Biochemist: The target is a transcriptional regulator, possibly just one domain of it: MLIGELSRRTDVHPHQLRYYESQGLLAPRRSAGGYREYTEDAVLIVTQIRQLLAAGLSTQEIRFLQPCVTGAAPDLEPCPEALTTLRARLGGLDAQIETLGRSRRALQEHIEATERRMPDRSRECEPSAVGSSG

The starting binder is a nanobody: DVQLQESGGGLVQAGGSLRLSCAASGSLLDFRAVGWWRQAPGKEREFVARIMQGGSKYLADSVKGRFTISIDSAENTLALQMNRLKPEDTAVYYCFAFSGQRYWGQGTQVTVSS

The two are predicted to dock like this:
């Protein structure tokens, strides 16, 4: 099949498919007539790339894992390299969650400190009716 | 335009041995992975063994300790040595290579009789 049909079958824009190719994740075949084409296998490969990207893996990590991927479903065969890569990525995600958690906590502390130093907002003047003449 | 051709399949009694070979039209050392898969009647194709670029080898648990995978770089052939064969090993065995695309051989039948 040509890139347009692969795009329709996988719901991936041709530009993104060419990006996968440039990263070494996807390769067209030469037919007996020399035409550049994709096999049915390319549909599975693209689907696997999308699922691994959605799990947060980089294209470099996916490139490393691709020989371990099997079947029509994006299942990884047990290979030590795949497990090591997935665990490393999970560790990276855990570190990012921790960093975001620290940032959230720090911001919350700054909000609380600012609120303690502000005038009491429940001690009010009447709400201003500004701008209704506009 | 990568061509893979298996040989060495046949009929063998349980406990026996076979050696499969796969010849490739391109250098086996240039693929990101090369290996063997098998398909028994009525089942999906399943992984058997793989050599990664750089030399790391991996075998499925069901064949570990019985099968050995190797590359003969001088002959440019991929081999699967199958020892202590069981009836459950009966399948069509496919040579496999990967480098941005999956390449398959036509398969060779291995039949293990009890």
């Amino acid at each position: 099949m040509l890139i347009g049909e692969l795009s329709r079958r996988t719901d991936v824009h041709p530009h993104q498919l060419r990006y996968y190719e440039s990263q070494g994740l996807l390769a067209p075949r030469r037919s007996a007539g020399g035409y550049r084409e994709y096999t049915e296998d390319a549909v599975l490969i693209v689907t696997q790339i999308r699922q691994l990207l959605a799990a947060g893996l980089s294209t470099q990590e996916i490139r490393f894992l691709q020989p371990c991927v099997t079947g029509a479903a994006p299942d990884l065969e047990p290979c030590p390299e795949a497990l090591t890569t997935l665990r490393a990525r999970l560790g990276g995600l855990d570190a990012q969650i921790e960093t975001l958690g620290r940032s959230r906590r720090a911001l919350q502390e700054h909000i609380e400190a600012t609120e303690r130093r502000m005038p009491d907002r429940s001690r009010e003047c009447e709400p201003s009716a500004v701008g209704s003449s506009g | 335009d990568v061509q893979l051709q298996e040989s060495g399949g046949g009929l063998v009694q349980a406990g026996g041995s076979l050696r499969l070979s796969c010849a490739a039209s391109g250098s086996l050392l240039d693929f990101r992975a090369v290996g063997w898969w098998r398909q028994a009647p009525g089942k999906e194709r399943e992984f058997v063994a793989r050599i990664m670029q750089g030399g790391s080898k991996y075998l499925a648990d069901s064949v570990k300790g019985r099968f050995t995978i190797s590359i003969d770089s001088a002959e440019n052939t991929l081999a699967l040595q199958m020892n202590r064969l069981k009836p459950e090993d009966t399948a069509v065995y496919y040579c496999f290579a990967f480098s941005g695309q999956r390449y398959w051989g036509q398969g060779t039948q291995v039949t293990v009789s009890s």

Where does it sit?

Structural biologist: Everything here is computed, so read the structures as models and the outcomes as predictions. Numbering runs sequentially along each chain, with no antibody scheme.

The site combines loops and helices. The binder's CDR1 meets target Gly24, Arg63, Gln66 and Pro67, while CDR2 runs from target Pro67 to Glu81. CDR3 contacts target Ala27, Asp41, Gln66 and Pro67, and the framework rests against target Thr70 and Glu77.

Biochemist: Does the first round's mutation, R32W, make it a weaker binder?

Structural biologist: Yes, it is predicted to be weaker. Binder Arg32 hydrogen-bonds to target Gln66 and the backbones of Gly24 and Arg63, despite lying near Arg63's positive charge. Tryptophan offers fewer hydrogen-bond donors, which may matter here, but the variant has no reliable pose to check. The start remains the running best.

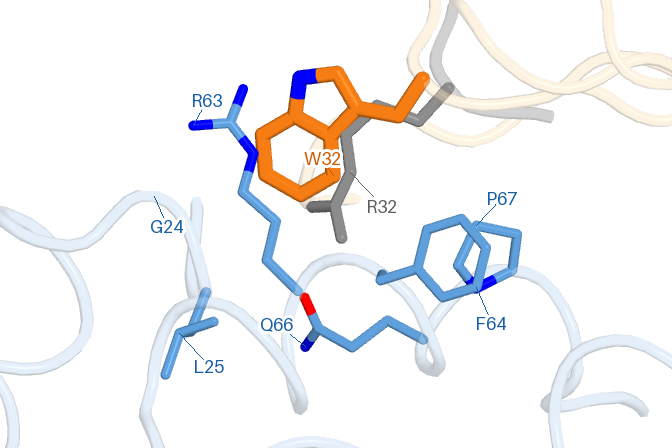
R32W near target Gly24, Arg63 and Gln66, with the old side chain gray, the new one orange and target residues blue. These views use one predicted model apiece and draw its polar contacts as dashes; the text follows the consensus of the predictions, so the two can differ.

Biochemist: What's the binding outcome of R102K?

Structural biologist: A predicted reduction. Arg102 in CDR3 lies against target Asp41 and forms a salt bridge with it. Lysine keeps the charge, yet its placement is uncertain, suggesting that positive charge alone is not enough there.

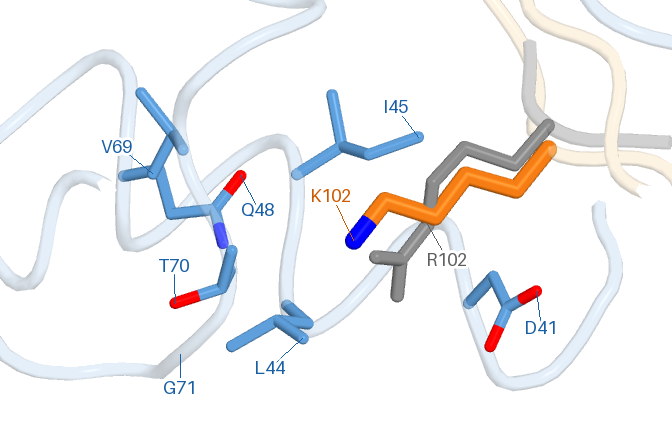
R102K beside target Asp41, Ile45 and Val69.

Biochemist: R32K+G100K+R102S: keep or toss?

Structural biologist: Toss; modelled binding worsens. Both of those binder arginines are replaced, along with Gly100 in CDR3, whose backbone hydrogen-bonds to that of target Ala27. With no trustworthy pose, I cannot divide the blame.

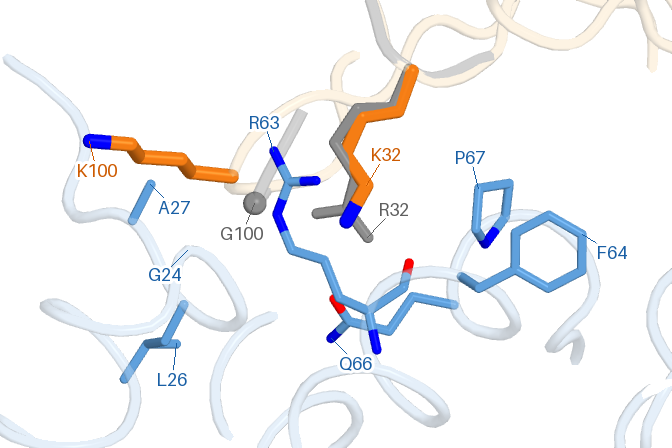
R32K and G100K laid onto the earlier design's pose, near target Ala27, Arg63 and Gln66.

Biochemist: Say what M52Y+Q101N+R102H does to the interaction.

Structural biologist: It tightens the predicted interaction, and this becomes the running best. In CDR2, Met52 rests on target Pro67; tyrosine keeps that contact, adds packing against Phe64 and Glu81, and hydrogen-bonds to Phe64's backbone. Binder Gln101 only grazes the target, whereas the shorter asparagine hydrogen-bonds to the backbone of target Ala27.

Binder His102 trades the salt bridge for a hydrogen bond to target Asp41, packs against Asp41 and Ile45, and bonds to Val69's backbone. Its own backbone bonds to target Arg29 and Asp41. Binder Tyr58 loses touch with target Cys79. Rings that both pack and hydrogen-bond plausibly suit these partly polar patches, though no single mutation can take the credit.

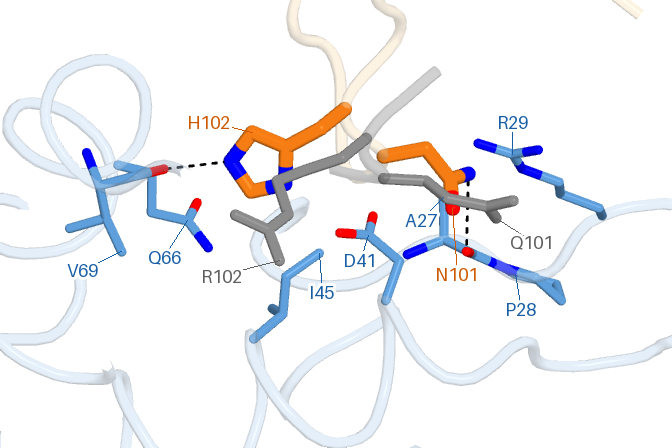
R102H and Q101N among target Ala27, Arg29, Asp41, Ile45 and Val69.

Biochemist: Might A33N+R50L+Y52W+Y103R weaken binding?

Structural biologist: Yes, greatly, in the prediction. In the running best, binder Ala33, Arg50 and Tyr52 gather around target Pro67, and Arg50 also forms a salt bridge with target Glu81. Leucine cannot make that bridge, and the larger residues at 33 and 52 may crowd the proline. Binder Arg103 could also repel target Arg29. This is inference, as no dependable pose emerges.

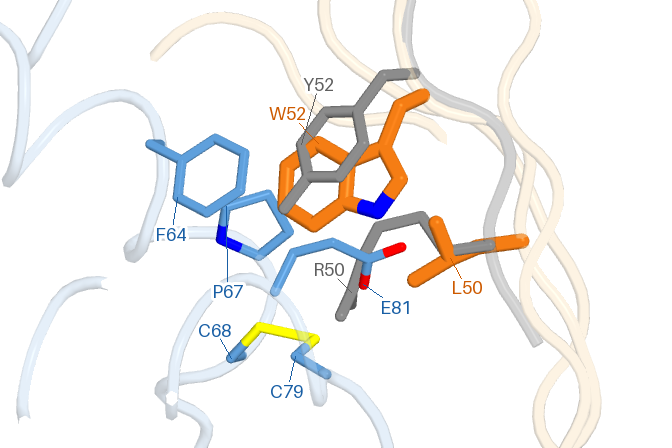
Y52W and R50L near target Phe64, Pro67 and Glu81.

Biochemist: What comes of R50N+Y58N+F96L+G100I?

Structural biologist: A large drop in computed binding. The binder gives up Arg50's charge, Tyr58's ring against target Glu81 and Phe96's ring against target Pro67. It also gains a branched side chain where Gly100 approaches target Ala27. Any of these could hurt, and the new contacts are unresolved.

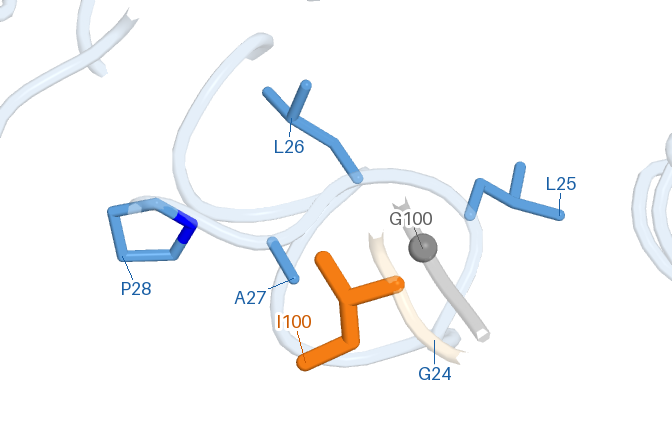
G100I superimposed on the earlier design's pose, by target Leu26, Ala27 and Pro28.

Biochemist: R32W on the present running best: keep or toss?

Structural biologist: Keep; predicted binding improves. Binder Trp32 loses arginine's hydrogen bonds to target Gly24 and Gln66, but retains the one to Arg63's backbone and packs against Arg63 and Pro67. It also removes a positive charge beside Arg63.

The same mutation hurts the starting design. Perhaps the new contacts at binder positions 52, 101 and 102 make arginine's extra bonds dispensable. A mutation's value can depend on its background.

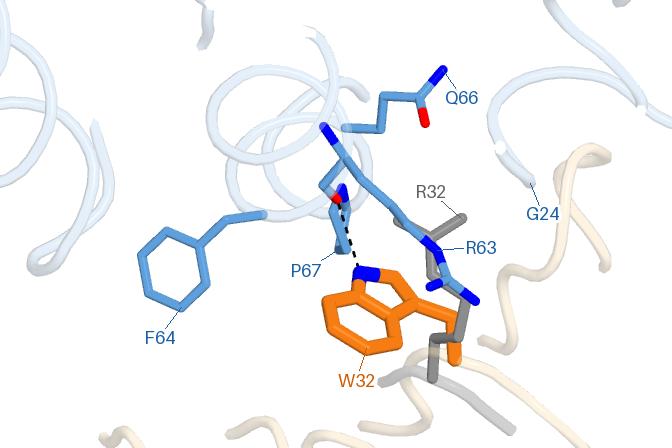
R32W with target Arg63, Gln66 and Pro67.

Biochemist: Tell me what L28I+S56G+L59F+Y103D does to the interaction.

Structural biologist: It tightens it in the model, and all four carry forward. Binder Tyr103 leans on target Arg29, while Asp103 makes a salt bridge with it. Binder positions 28 and 56 have no persistent target contact before or after, and 59 only brushes target Pro80. Framework Phe47 loses its contact with target Cys79. The charge pair is the likeliest explanation, but this round does not isolate it.

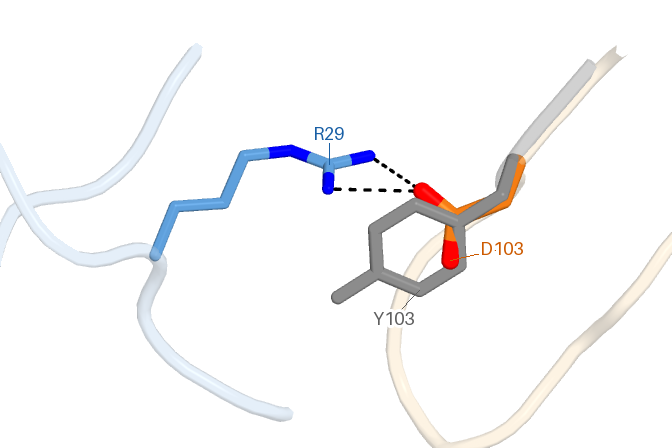
Y103D next to target Arg29.

Biochemist: I wonder whether W32E+S99G+D103L gives a weaker binder.

Structural biologist: Yes, a far weaker one is predicted. Binder Glu32 gains a salt bridge with target Arg63 but loses tryptophan's packing and hydrogen bond. Binder Leu103 abandons the bridge to target Arg29, and position 99 stays peripheral. Binder Asn101 also stops packing against target Ala27 and Arg29, although binder Asp1 now touches Arg29. The new charge pair apparently cannot cover the losses.

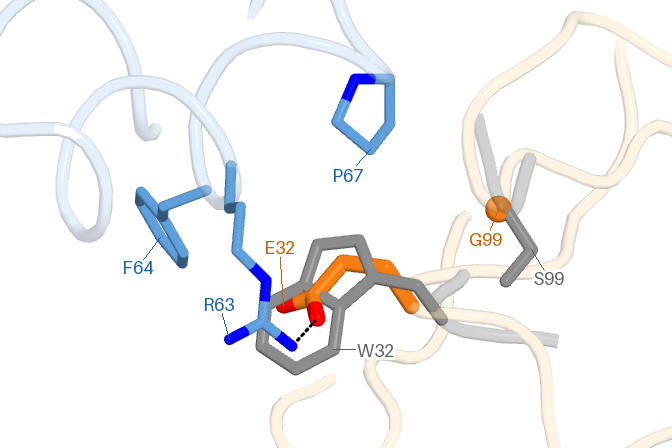
W32E and S99G, shown with target Arg63, Phe64 and Pro67.

Biochemist: What's the outcome of G100L alone?

Structural biologist: A large predicted reduction. Leucine packs against target Ala27, but glycine's backbone hydrogen bond to it disappears. Binder Asn101 loses its hold on Ala27 too, and binder Phe98 leaves target Ile45, while framework Phe47 regains target Cys79. Having no side chain probably lets glycine bring CDR3 close to the target's backbone.

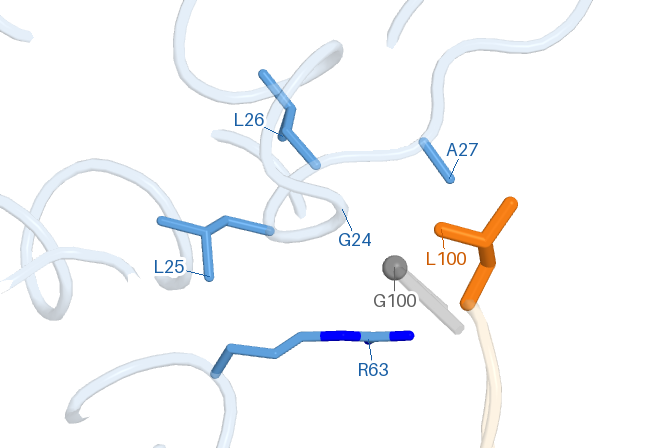
G100L by target Gly24, Leu25, Leu26 and Ala27.

Biochemist: Keep or toss S99D?

Structural biologist: Either; expected binding is about the same, so the running best retains serine. Binder Ser99 hardly reaches target Ala27. Aspartate forms a salt bridge with target Arg63, and binder His102 adds a bond to target Gln66's backbone. The cost of stripping water from the charges may cancel the gain.

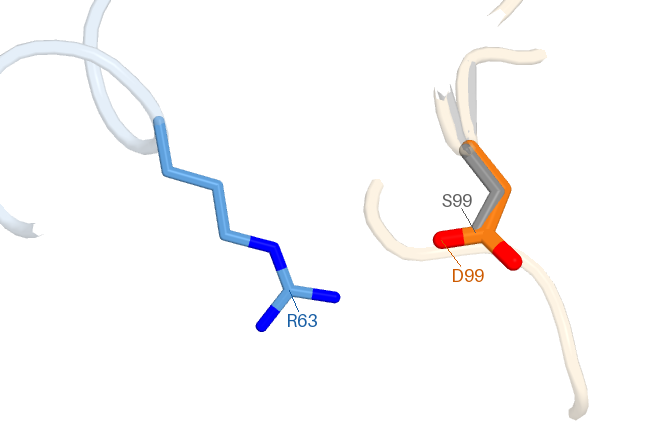
S99D alongside target Arg63.

Biochemist: Say what F31L does to the interaction.

Structural biologist: Nothing notable; the modelled interaction holds. Neither side chain at this CDR1 position makes lasting contact with the target, which fits. Binder Asp1 picks up a contact with target Arg29 without evident benefit, and the running best keeps Phe31.

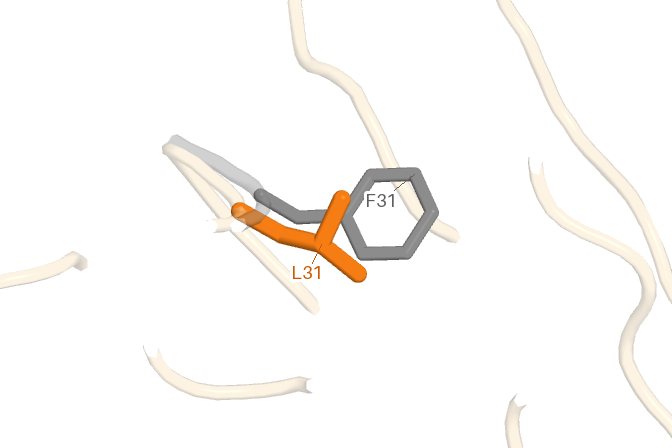
F31L, with no target residue near enough to draw.

Biochemist: Does Y52L weaken the binder?

Structural biologist: Yes, predicted binding falls sharply. Binder Tyr52 lies against target Phe64 and Pro67 and hydrogen-bonds to Glu81 and Phe64's backbone. Leucine has neither ring nor hydroxyl, and the variant cannot be placed with confidence. Being hydrophobic seems insufficient here.

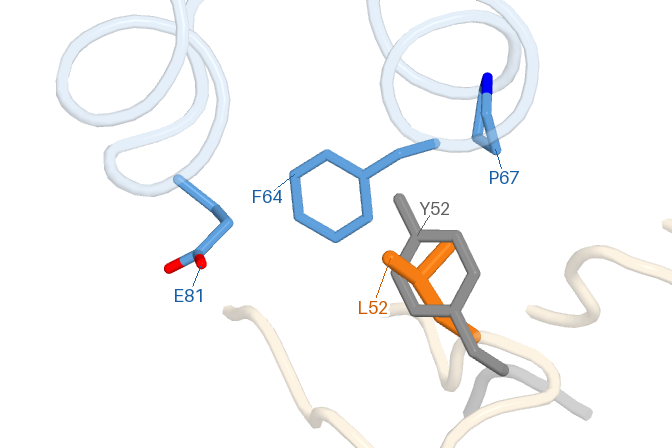
Y52L among target Phe64, Pro67 and Glu81.

Biochemist: How does binding fare with F98L+S99L+G100L+D103E?

Structural biologist: It is predicted to be far worse, with no settled pose. The binder loses Phe98's ring against target Ile45 and Gln66, though Glu103 keeps the charge that pairs with target Arg29. G100L is very damaging alone, so we learn little about its companions.

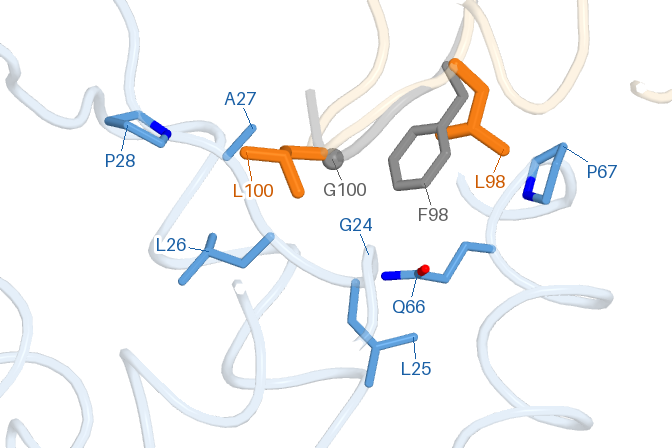
F98L and G100L laid onto the earlier design's pose, near target Ala27, Gln66 and Pro67.

Biochemist: R50H+F59I+S99T+G100A: keep or toss?

Structural biologist: Toss; computed binding worsens. Binder His50 still touches target Pro67 but loses the bond to its backbone, and the salt bridge with target Glu81 becomes a hydrogen bond. Binder Ala100 packs against target Leu26 and Ala27 without glycine's backbone bond, while positions 59 and 99 remain marginal.

New packing appears against target Phe64 and Cys79, but binder Phe98 and Asn101 lose packing, as with G100L. Even a methyl group at 100 may be too much, although it is not changed alone here.

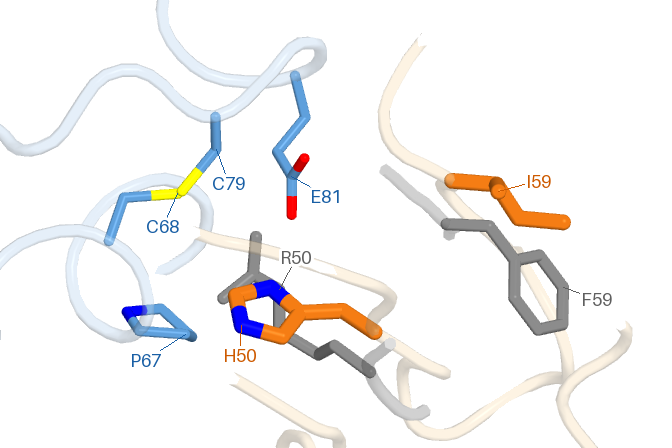
R50H and F59I, shown with target Pro67, Cys79 and Glu81.

Biochemist: What does Y52L+F59L+D103Y do to the interaction?

Structural biologist: It greatly loosens the predicted interaction. The geometry is uncertain, but Y52L could account for the result by itself, and binder Tyr103 lacks the charge to pair with target Arg29.

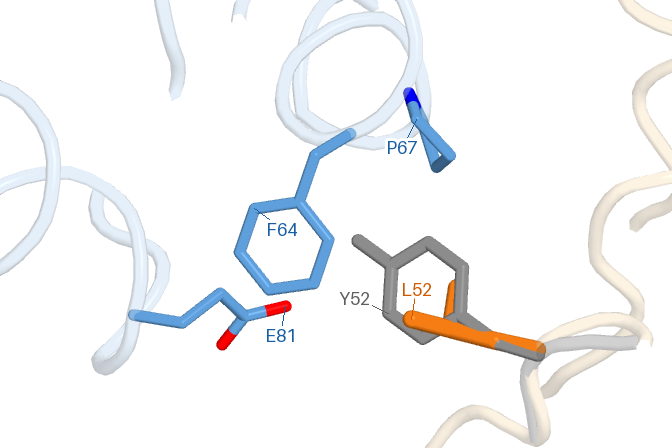
Y52L placed on the earlier design's pose, beside target Phe64, Pro67 and Glu81.

Biochemist: Would Y52F+G100L+D103S make a weaker binder?

Structural biologist: Yes, much weaker by prediction, and without a convincing pose. Binder Phe52 keeps the ring but lacks the hydroxyl that bonds to target Phe64 and Glu81, and binder Ser103 cannot form a salt bridge with target Arg29. With G100L present, I cannot say what the hydroxyl alone is worth.

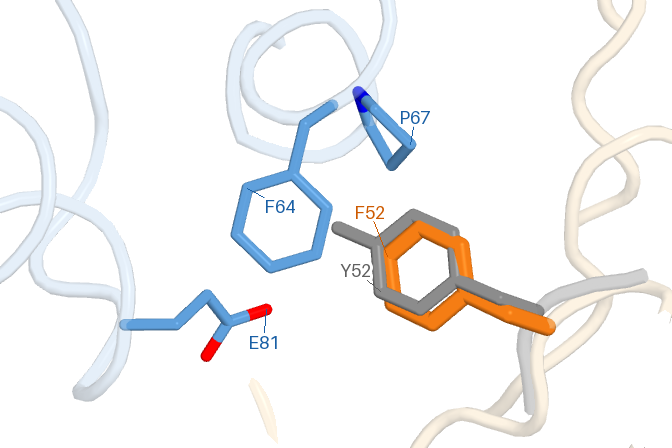
Y52F overlaid on the earlier design's pose, with target Phe64, Pro67 and Glu81.

Biochemist: What's the binding outcome of R50H+Y52V+Y58A+F59W?

Structural biologist: A large computed reduction. Binder Arg50, Tyr52 and Tyr58 together cover target Phe64, Pro67 and Glu81, and all three shrink, while position 59 grows at the fringe near target Pro80. That probably dismantles the CDR2 contact surface, though the new arrangement is unclear.

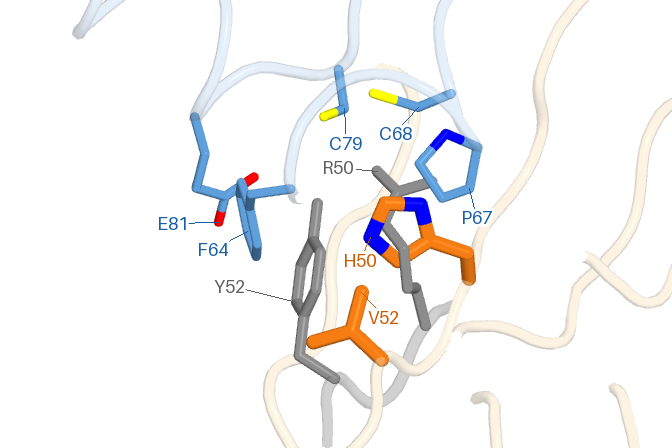
R50H and Y52V near target Phe64, Pro67 and Glu81.

Biochemist: Which design is best overall?

Structural biologist: The one from round eight, carrying L28I+R32W+M52Y+S56G+L59F+Q101N+R102H+Y103D. It is predicted to bind far better than the start, with moderate confidence in its interface. Its sequence is: DVQLQESGGGLVQAGGSLRLSCAASGSILDFWAVGWWRQAPGKEREFVARIYQGGGKYFADSVKGRFTISIDSAENTLALQMNRLKPEDTAVYYCFAFSGNHDWGQGTQVTVSS

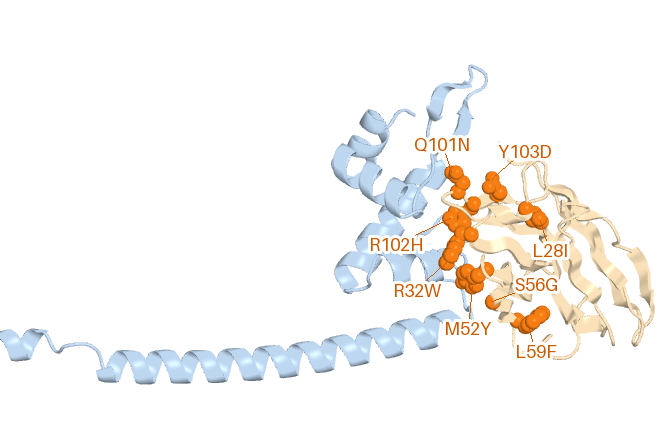
The whole final complex, with the target pale blue, the binder pale orange and side chains that differ from the start as orange spheres.

Biochemist: So what does this target want from a binder?

Structural biologist: The predictions favor packing combined with hydrogen bonds, often to the target's backbone. Around target Phe64, Pro67 and Glu81, that means tyrosine at binder position 52, supported by Arg50 and Tyr58. Tryptophan at 32 suits target Arg63, but only in the improved background.

In CDR3, they favor Gly100 and Asn101 against target Ala27, Phe98 against target Ile45 and Gln66, His102 by target Asp41, and Asp103 opposite target Arg29. The choices at 32, 52 and 100 have support from single mutations; the others rest on contacts and combined changes.

They argue against adding a side chain at 100, putting leucine at 52, shrinking the CDR2 contact residues together, or assuming that another salt bridge will tighten binding.